Side-chain swaps in an antibody Fv against prefoldin subunit 5

The target was prefoldin subunit 5 (PFD5) from Arabidopsis thaliana.

Target sequence: MASSSSRGEMEKMGIDQLKALKEQADLEVNLLQDSLNNIRTATVRLDAAAAALNDLSLRPQGKKMLVPLTASLYVPGTLDEADKVLVDIGTGYFIEKTMDDGKDYCQRKINLLKSNFDQLFEVAAKKKSVADEAGMVLQAKVKQLTAATTS

Starting Fv, numbered sequentially along each chain: VH: EVQLVESGGGLVRPGRSLRLSCTVSGFTFGDYAMSWVRQAPGKGLEWISFIRSKAYGETTEYAASVKGRFTISRDDSKNIAYLQMNSLKTEDTAVYYCARDEDYGIYWEGYFDLWGQGTTVTVSS VL: DIQMTQSPSSLSASVGDRVTITCRTSQGISSALAWYQQKPGKAPKLLIFDASSLESGVPSRFSGSGSGTVFTLTISSLQPEDFAAYYCQQFNSYPLTFGQGTRLEIK

Here is the predicted structure of the unmutated complex.
């Protein structure tokens, strides 16, 4: 809709209409760019969580460690629930999973996020093209108006 | 209150078109992905389409049984989701539900925590 | 497409009984499974998500278990309001698919 077929419609628009179109398109591009960044950040976070879960699953349950009571005093302790974790899902919420379910959740979500990133990137590129086209038509109309008034 | 209300169902002949509406109230519609799920008489549930929020491009998915014939859309300013059904067949006869995708921000989980009461579409010669 | 097969297709039971419904998938879906209850003439209601997580407001007599390709819904002590149809649904990949349903009827 907003590709080459819309250029003829832009050529018919007044300068004020073109400014409004460009401003709205620029705003939408910025919002889509923020969403792309959110997806990228969530993907990185899930990758890190999956790596941590994999590392944790290689450790034996009940492995002894020192548990601090004060800055100078430690007691023996053990890893209590080695097969359960809380997963940060990136919205301020945590969910409890077994380590295997947590790893699978992370991978499923990474796959979903990568697929959506590709689709959203294409949507953002198309909207950016509309913004750029509107800008070029606007600049051409201003030049024509300026040339007409000086001649 | 939080609710989804479907409308636009009715009796139509095969080959005709019909548009369903899902009117949303009680929550910020623009933040959510939405689906249509149908149930033929005496049969089970069939997911048919899904649309993401505007922030995530209003991108869509379709079941093979409706792809190319049905179009999901949304108008966030009116709090309405739509299902445009073209080239209707007798096997499209069903109760059509709109449903809210459970969404922890950007995760579009794919299960539905809120359903409308449904609207009936009957396709018969 | 991921095929979902429920067993049994129908089941008769008495109030107070323990009931188990099984959902099998044609390929692994990890824990990406939901269970719904549907009463006659009503929309489905979400009971369980992520295979075993109980939706808010759902009685604790409902529980879910399983991972991979085999999942179960258990009702520990049937109540009169539990006689309904039950559906499993996978959300691992598109298209989203449902089981064919299990009718739970009063004996």
């Amino acid at each position: 809709m907003a590709s080459s077929s819309s250029r003829g419609e832009m050529e018919k628009m007044g300068i004020d209409q073109l400014k409004a179109l460009k401003e709205q398109a620029d705003l939408e591009v910025n919002l889509l760019q923020d969403s792309l960044n959110n997806i990228r950040t969530a993907t990185v976070r899930l990758d890190a969580a999956a790596a941590a879960l994999n590392d944790l699953s290689l450790r034996p349950q009940g492995k002894k460690m020192l548990v601090p009571l004060t800055a100078s005093l430690y007691v023996p302790g053990t890893l209590d629930e080695a097969d359960k974790v809380l997963v940060d899902i990136g919205t301020g919420y945590f969910i409890e999973k077994t380590m295997d379910d947590g790893k699978d959740y992370c991978q499923r979500k990474i796959n979903l996020l990568k697929s959506n990133f590709d689709q959203l990137f294409e949507v953002a590129a198309k909207k950016k093209s509309v913004a750029d086209e509107a800008g070029m038509v606007l600049q051409a109309k201003v030049k024509q108006l300026t040339a007409a008034t000086t001649s | 209150e939080v609710q989804l209300v479907e409308s636009g169902g009715g009796l139509v002949r095969p080959g005709r078109s019909l548009r369903l509406s899902c009117t949303v109230s009680g929550f910020t519609f623009g933040d959510y992905a939405m689906s249509w799920v149908r149930q033929a008489p005496g049969k089970g549930l069939e997911w048919i389409s899904f649309i993401r929020s505007k922030a995530y491009g209003e991108t869509t998915e379709y079941a093979a049984s409706v792809k190319g014939r049905f179009t999901i859309s949304r108008d966030d300013s009116k709090n309405i989701a739509y299902l445009q059904m073209n080239s209707l067949k007798t096997e499209d006869t069903a109760v059509y539900y709109c449903a809210r995708d459970e969404d922890y921000g950007i995760y579009w989980e794919g299960y539905f925590d809120l359903w409308g009461q449904g609207t009936t579409v009957t396709v018969s010669s | 497409d991921i095929q979902m097969t429920q067993s049994p297709s129908s089941l008769s039971a008495s109030v107070g009984d323990r009931v188990t419904i099984t959902c099998r998938t044609s390929q692994g879906i990890s824990s990406a499974l939901a269970w719904y209850q549907q009463k006659p003439g009503k929309a489905p209601k979400l009971l369980i998500f992520d295979a075993s997580s109980l939706e808010s407001g759902v009685p604790s007599r409902f529980s879910g278990s399983g991972s991979g390709t085999v999942f179960t819904l258990t009702i520990s002590s049937l109540q009169p309001e539990d006689f309904a149809a039950y559906y499993c649904q996978q959300f691992n990949s598109y298209p989203l698919t449902f089981g064919q349903g299990t009718r739970l009827e009063i004996k």

Every structure described here, and every gain, loss or lack of change in binding, was a computational estimate and not a measurement.

The first trial made the swaps VH E58G+Y107F, and the product was expected to be a weaker binder than the starting design, which remained the baseline. VH Y107, in CDR-H3, had lain against target L46, I89, K109 and L113, with hydrogen bonds to the I89 backbone and, through its own backbone, to K109. Phenylalanine kept much of the packing and reached target A42, but lost both bonds. VH position 58, in CDR-H2, made no lasting contact either way, so the missing hydroxyl was the likelier cause, though it was not tested alone.

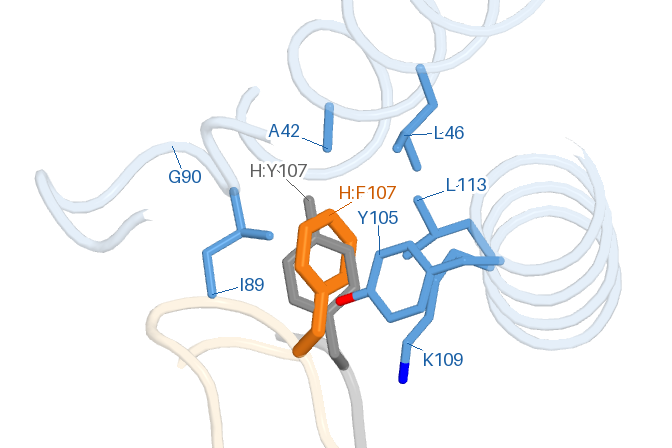
VH Y107F, with the old side chain in gray, the new one in orange, and target residues including L46, I89, K109 and L113 in blue. Here and below, any dashes link polar atoms that lie close in one sampled model; some don't hold up in repeat predictions, and the text doesn't count them.

The second trial, VH E58G+D103T, left predicted binding about the same and was not carried forward. Neither position engaged the target before or after, and packing elsewhere showed both gains and losses. The negative charges at these CDR-H2 and CDR-H3 sites appeared dispensable.

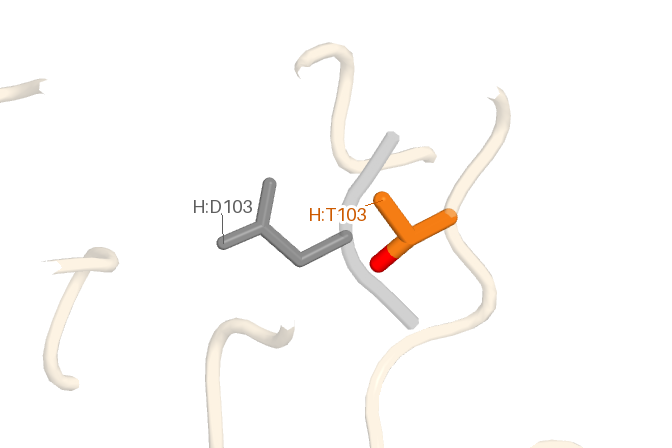
VH D103T, with no target residue near enough to be drawn.

In the third trial, VH E58G+T59Y was expected to give a weaker binder and was dropped. VH T59, in CDR-H2, had rested against target Q119. The variant could not be placed reliably on the target, so its contacts were unknown. An aromatic ring may have been too bulky beside this helix, but that remained a conjecture.

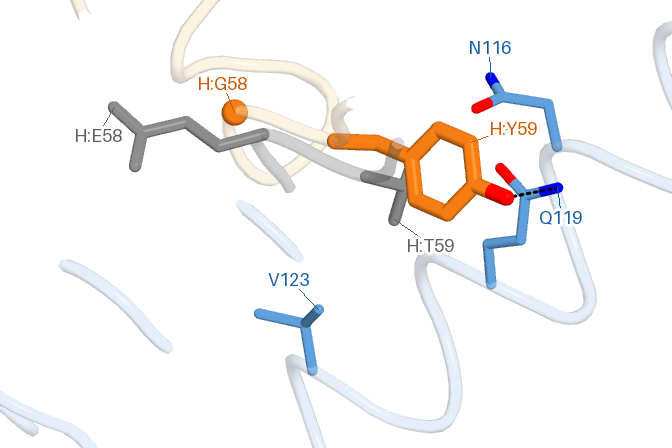
VH T59Y+E58G, shown with target N116, Q119 and V123.

The fourth trial combined VH E58G with VL F91Y+N92D, for an expected binding strength similar to that of the baseline, which stood. In CDR-L3, either ring at VL position 91 only grazed target R108. VL N92 had packed against that arginine, and aspartate lost the contact without forming a salt bridge. New backbone hydrogen bonds from VH I106 and Y107 to target N116 may have offset the packing lost here and elsewhere.

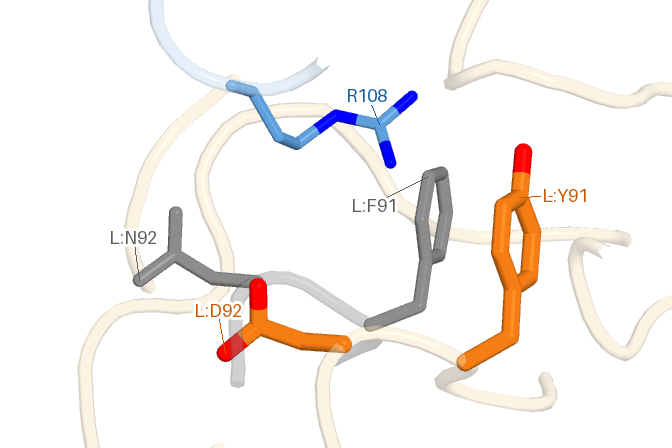
VL F91Y+N92D, shown with target R108.

The fifth trial made the single swap VH Y111W, and this design, expected to be a stronger binder, became the baseline. Neither residue at this CDR-H3 position had a persistent contact with the target, but the Fv shifted its pose. The backbones of VH I106 and Y107 gained hydrogen bonds to target N116 and VH W108 met target Q119, while some packing against target I89, L112 and N116 was lost. The larger indole probably acted indirectly, by changing how the loop was supported.

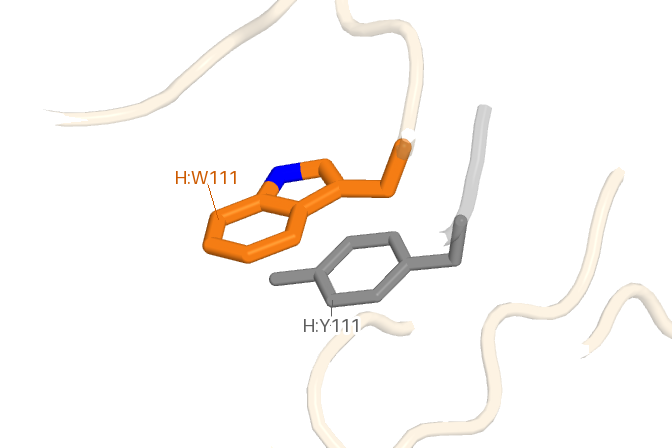
VH Y111W, with no target residue within drawing range.

The sixth trial, VH E58G+I106L+W111Y, was expected to produce a weaker binder and was set aside. VH I106, in CDR-H3, had packed against target I39 and L113 while its backbone bonded to target N116. Leucine met only target N38. The hydrophobic patch may have suited the branching of isoleucine better, but the return to tyrosine at VH position 111 could also have contributed.

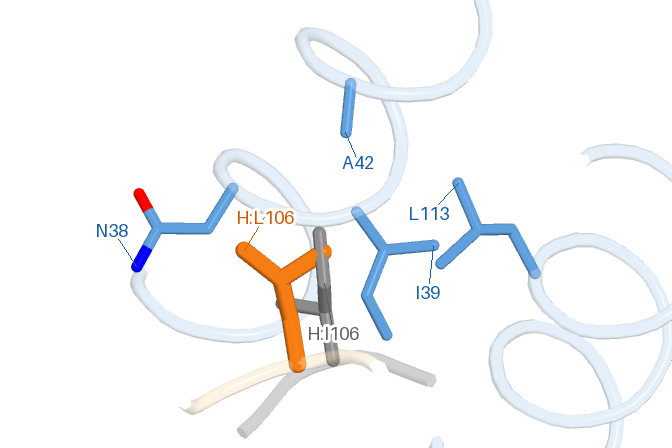
VH I106L, shown with target N38, I39, A42 and L113.

With VH E58G+Y104F+W111Y, the seventh trial gave what was expected to be a much weaker binder, and the baseline held. There, VH Y104 of CDR-H3 lay along target loop residues I89, G90 and T91 and hydrogen-bonded to the I89 backbone. Phenylalanine kept only the T91 contact. The CDR-H3 backbone bonds to target N116 also disappeared, as did the salt bridge from VH K54 to target E28. Exposed backbone often favors a polar partner, so removing the hydroxyl plausibly added to any cost of the other swaps.

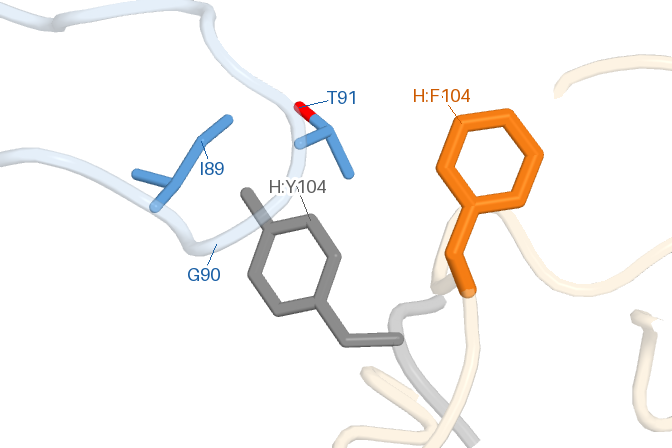
VH Y104F, shown with target I89, G90 and T91.

The eighth trial, VL S53I, was expected to yield neither a stronger nor a weaker binder and was not kept. Serine at this CDR-L2 position had scarcely reached target I95, whereas isoleucine packed against both I89 and I95. However, VL F49 lost its own contact with target I89, and the partners of target R108 were rearranged. The new hydrophobic contact seemed to replace existing packing more than add to it.

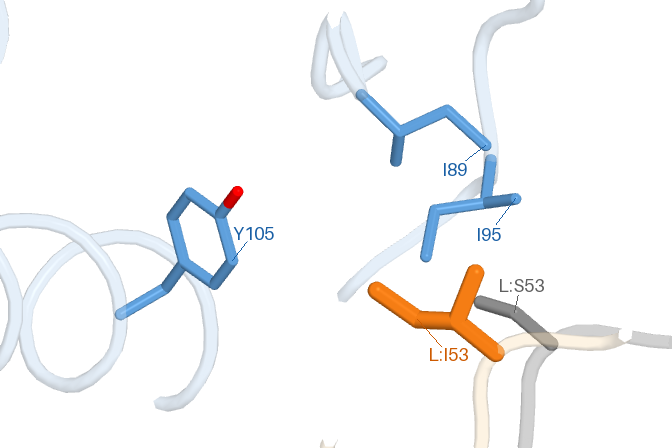
VL S53I, shown with target I89, I95 and Y105.

The ninth trial introduced VH E58G+E61Y+W111Y, and the variant was discarded because it was expected to be a far weaker binder. Framework residue VH E61 had only brushed target Q119, and tyrosine formed a hydrogen bond to it, as did VH R52. Meanwhile, VH W108 left target Q119, VH Y107 left target L46, and VH K54 lost its salt bridge. The new bonds apparently did not repay these losses, although the share of each swap was unresolved.

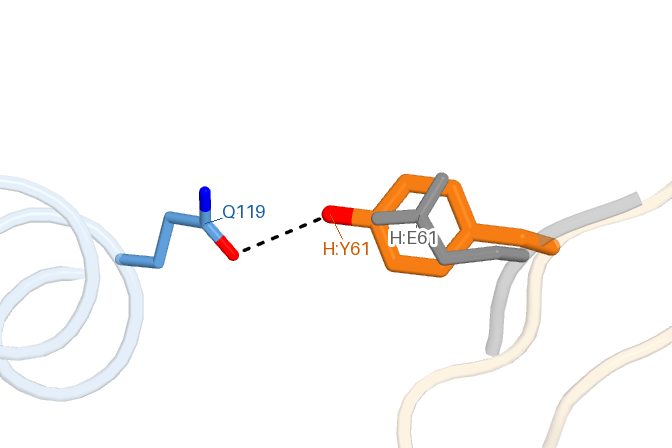
VH E61Y, shown with target Q119.

In the tenth trial, VH G105D + VL S53I made no appreciable difference to predicted binding, and the baseline was retained. Aspartate in CDR-H3, like the glycine before it, found no stable partner on the target. VL I53 again covered target I89 and I95, but other packing was lost, including that of VH I106 against target I39. The changes seemed once more to cancel.

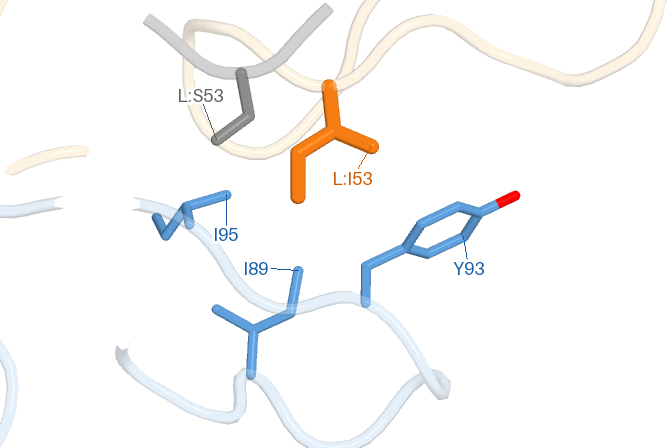
VL S53I, shown with target I89, Y93 and I95.

The eleventh trial, VH T59I, was expected to make a stronger binder and was adopted. In the baseline, threonine had only skimmed target V123. Isoleucine packed against both V123 and Q119, a helical turn apart. It kept the beta branching of threonine while offering more nonpolar surface, which probably suited the valine and the aliphatic part of the glutamine. The gain came even though VH Y107 lost contact with target L46 and VH W108 with target Q119.

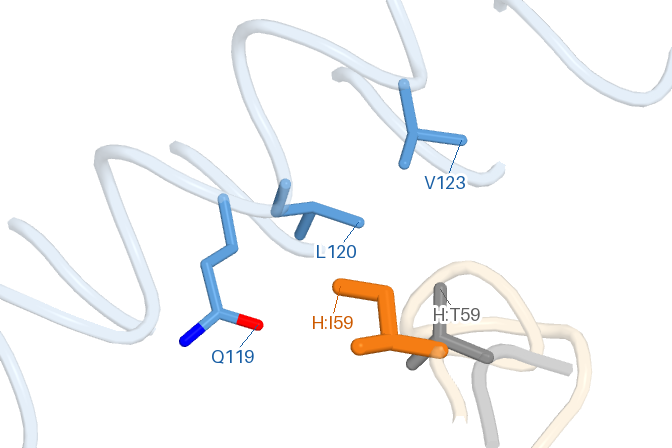
VH T59I, shown with target Q119, L120 and V123.

The twelfth trial applied VH E58G+W111Y, giving a design that was expected to be a slightly weaker binder and was not retained. Neither site made steady contact, yet CDR-H2 loosened in part: VH K54 parted from target E28 and VH A55 from target L31, although VH Y56 gained a hydrogen bond to target N38. The small penalty suggested that VH I106L, Y104F and E61Y had each carried a cost beyond this pair, with the caveat that the baseline had since changed.

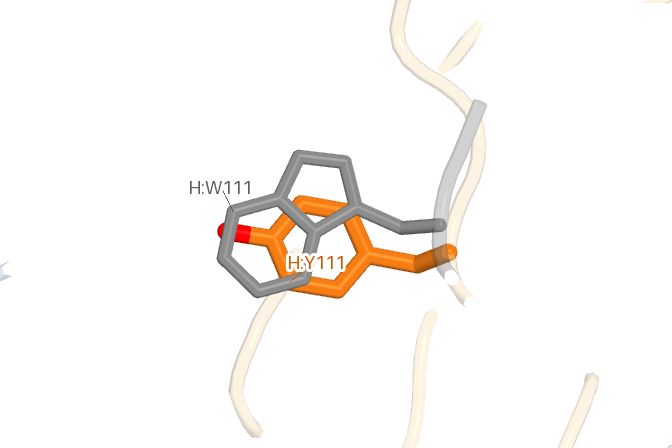
VH W111Y, with no target residue close enough to appear.

The thirteenth trial paired VH F50Y + VL D50E, and the result, expected to be a slightly stronger binder, became the baseline. VH position 50 had no lasting contact with either ring. VL D50, in CDR-L2, had formed salt bridges with target K97 and R108. Glutamate kept only the R108 bridge but packed against target I95 and Y105. Its extra methylene offered a plausible explanation, though an indirect effect of the VH swap could not be excluded.

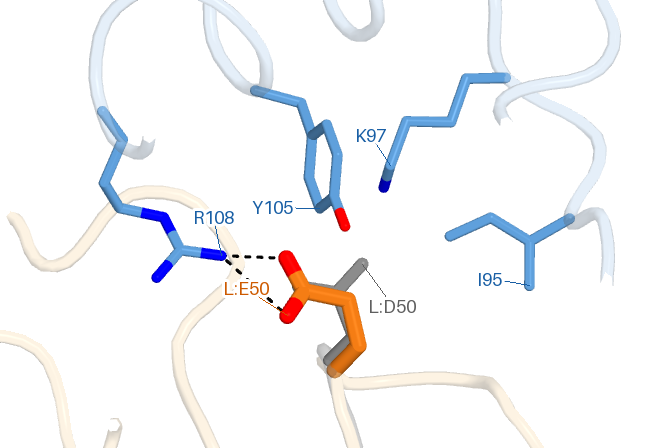
VL D50E, shown with target I95, K97, Y105 and R108.

For the fourteenth trial, VH Y104E + VL S53I, the expectation was a binder of about equal strength, so the baseline stayed. VH Y104 by then packed only against target T91. Glutamate instead lay against target G90 and hydrogen-bonded to its backbone, while VL I53 met target I89 and I95. The target loop therefore seemed to accept a polar partner without a ring, at least in this combination.

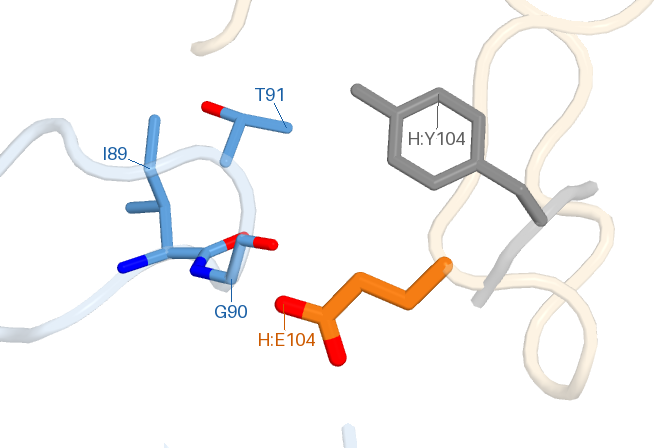
VH Y104E, shown with target I89, G90 and T91.

The fifteenth trial, VH W111Y + VL S53I, was expected to leave binding essentially unchanged and was not adopted. Neither new side chain held a contact with the target. Some packing against target T91 and R108 was lost, while VL S31, E50 and S52 gained polar links to target R108, K109 and K97, respectively. These may have compensated for removing the tryptophan, whose advantage appeared to depend on context.

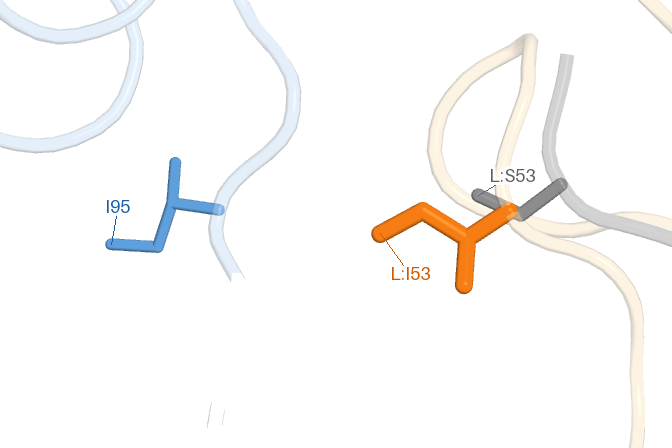
VL S53I, shown with target I95.

The best design overall came from the thirteenth trial and carried VH F50Y+T59I+Y111W with VL D50E. It was expected to be a much stronger binder than the starting Fv, and its interface was modelled with moderate confidence.

Its sequence was: VH: EVQLVESGGGLVRPGRSLRLSCTVSGFTFGDYAMSWVRQAPGKGLEWISYIRSKAYGEITEYAASVKGRFTISRDDSKNIAYLQMNSLKTEDTAVYYCARDEDYGIYWEGWFDLWGQGTTVTVSS VL: DIQMTQSPSSLSASVGDRVTITCRTSQGISSALAWYQQKPGKAPKLLIFEASSLESGVPSRFSGSGSGTVFTLTISSLQPEDFAAYYCQQFNSYPLTFGQGTRLEIK

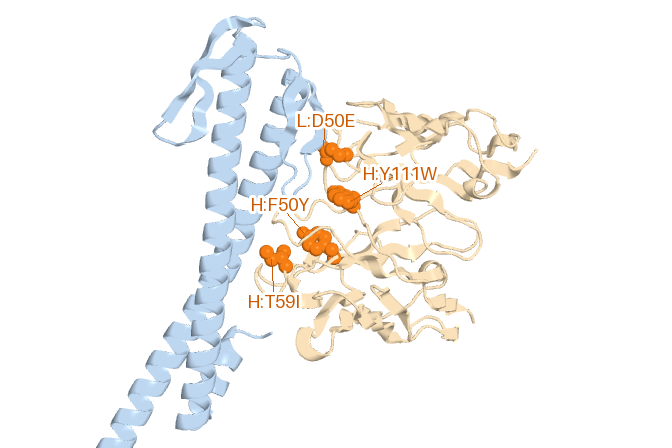
The whole final complex, with the target in pale blue, the binder in pale orange and the side chains that differ from the start as orange spheres.

Taken together, the predictions favored a binder that laid CDR-H3 across the target's helices, with VH I106 against target I39, A42 and L113, VH Y107 against target L46, K109, L112 and L113, and both backbones bonded to target N116. CDR-H2 extended this surface with a positive VH K54 at target E28, an aromatic VH Y56 at target I39 and L120, and a branched, nonpolar VH I59 at target Q119 and V123. Acidic side chains suited the basic patch, where VH E109 paired with target R108 and K109, and VL E50 with R108. Away from direct contact, tryptophan was generally preferred at VH position 111.

The predictions disfavored variants with phenylalanine at VH 104 or 107, leucine at VH 106, or tyrosine at VH 59 or 61, although each was tried only alongside other swaps. Added hydrophobic bulk at VL 53 brought no net predicted gain, so a new contact was best judged together with whatever it displaced.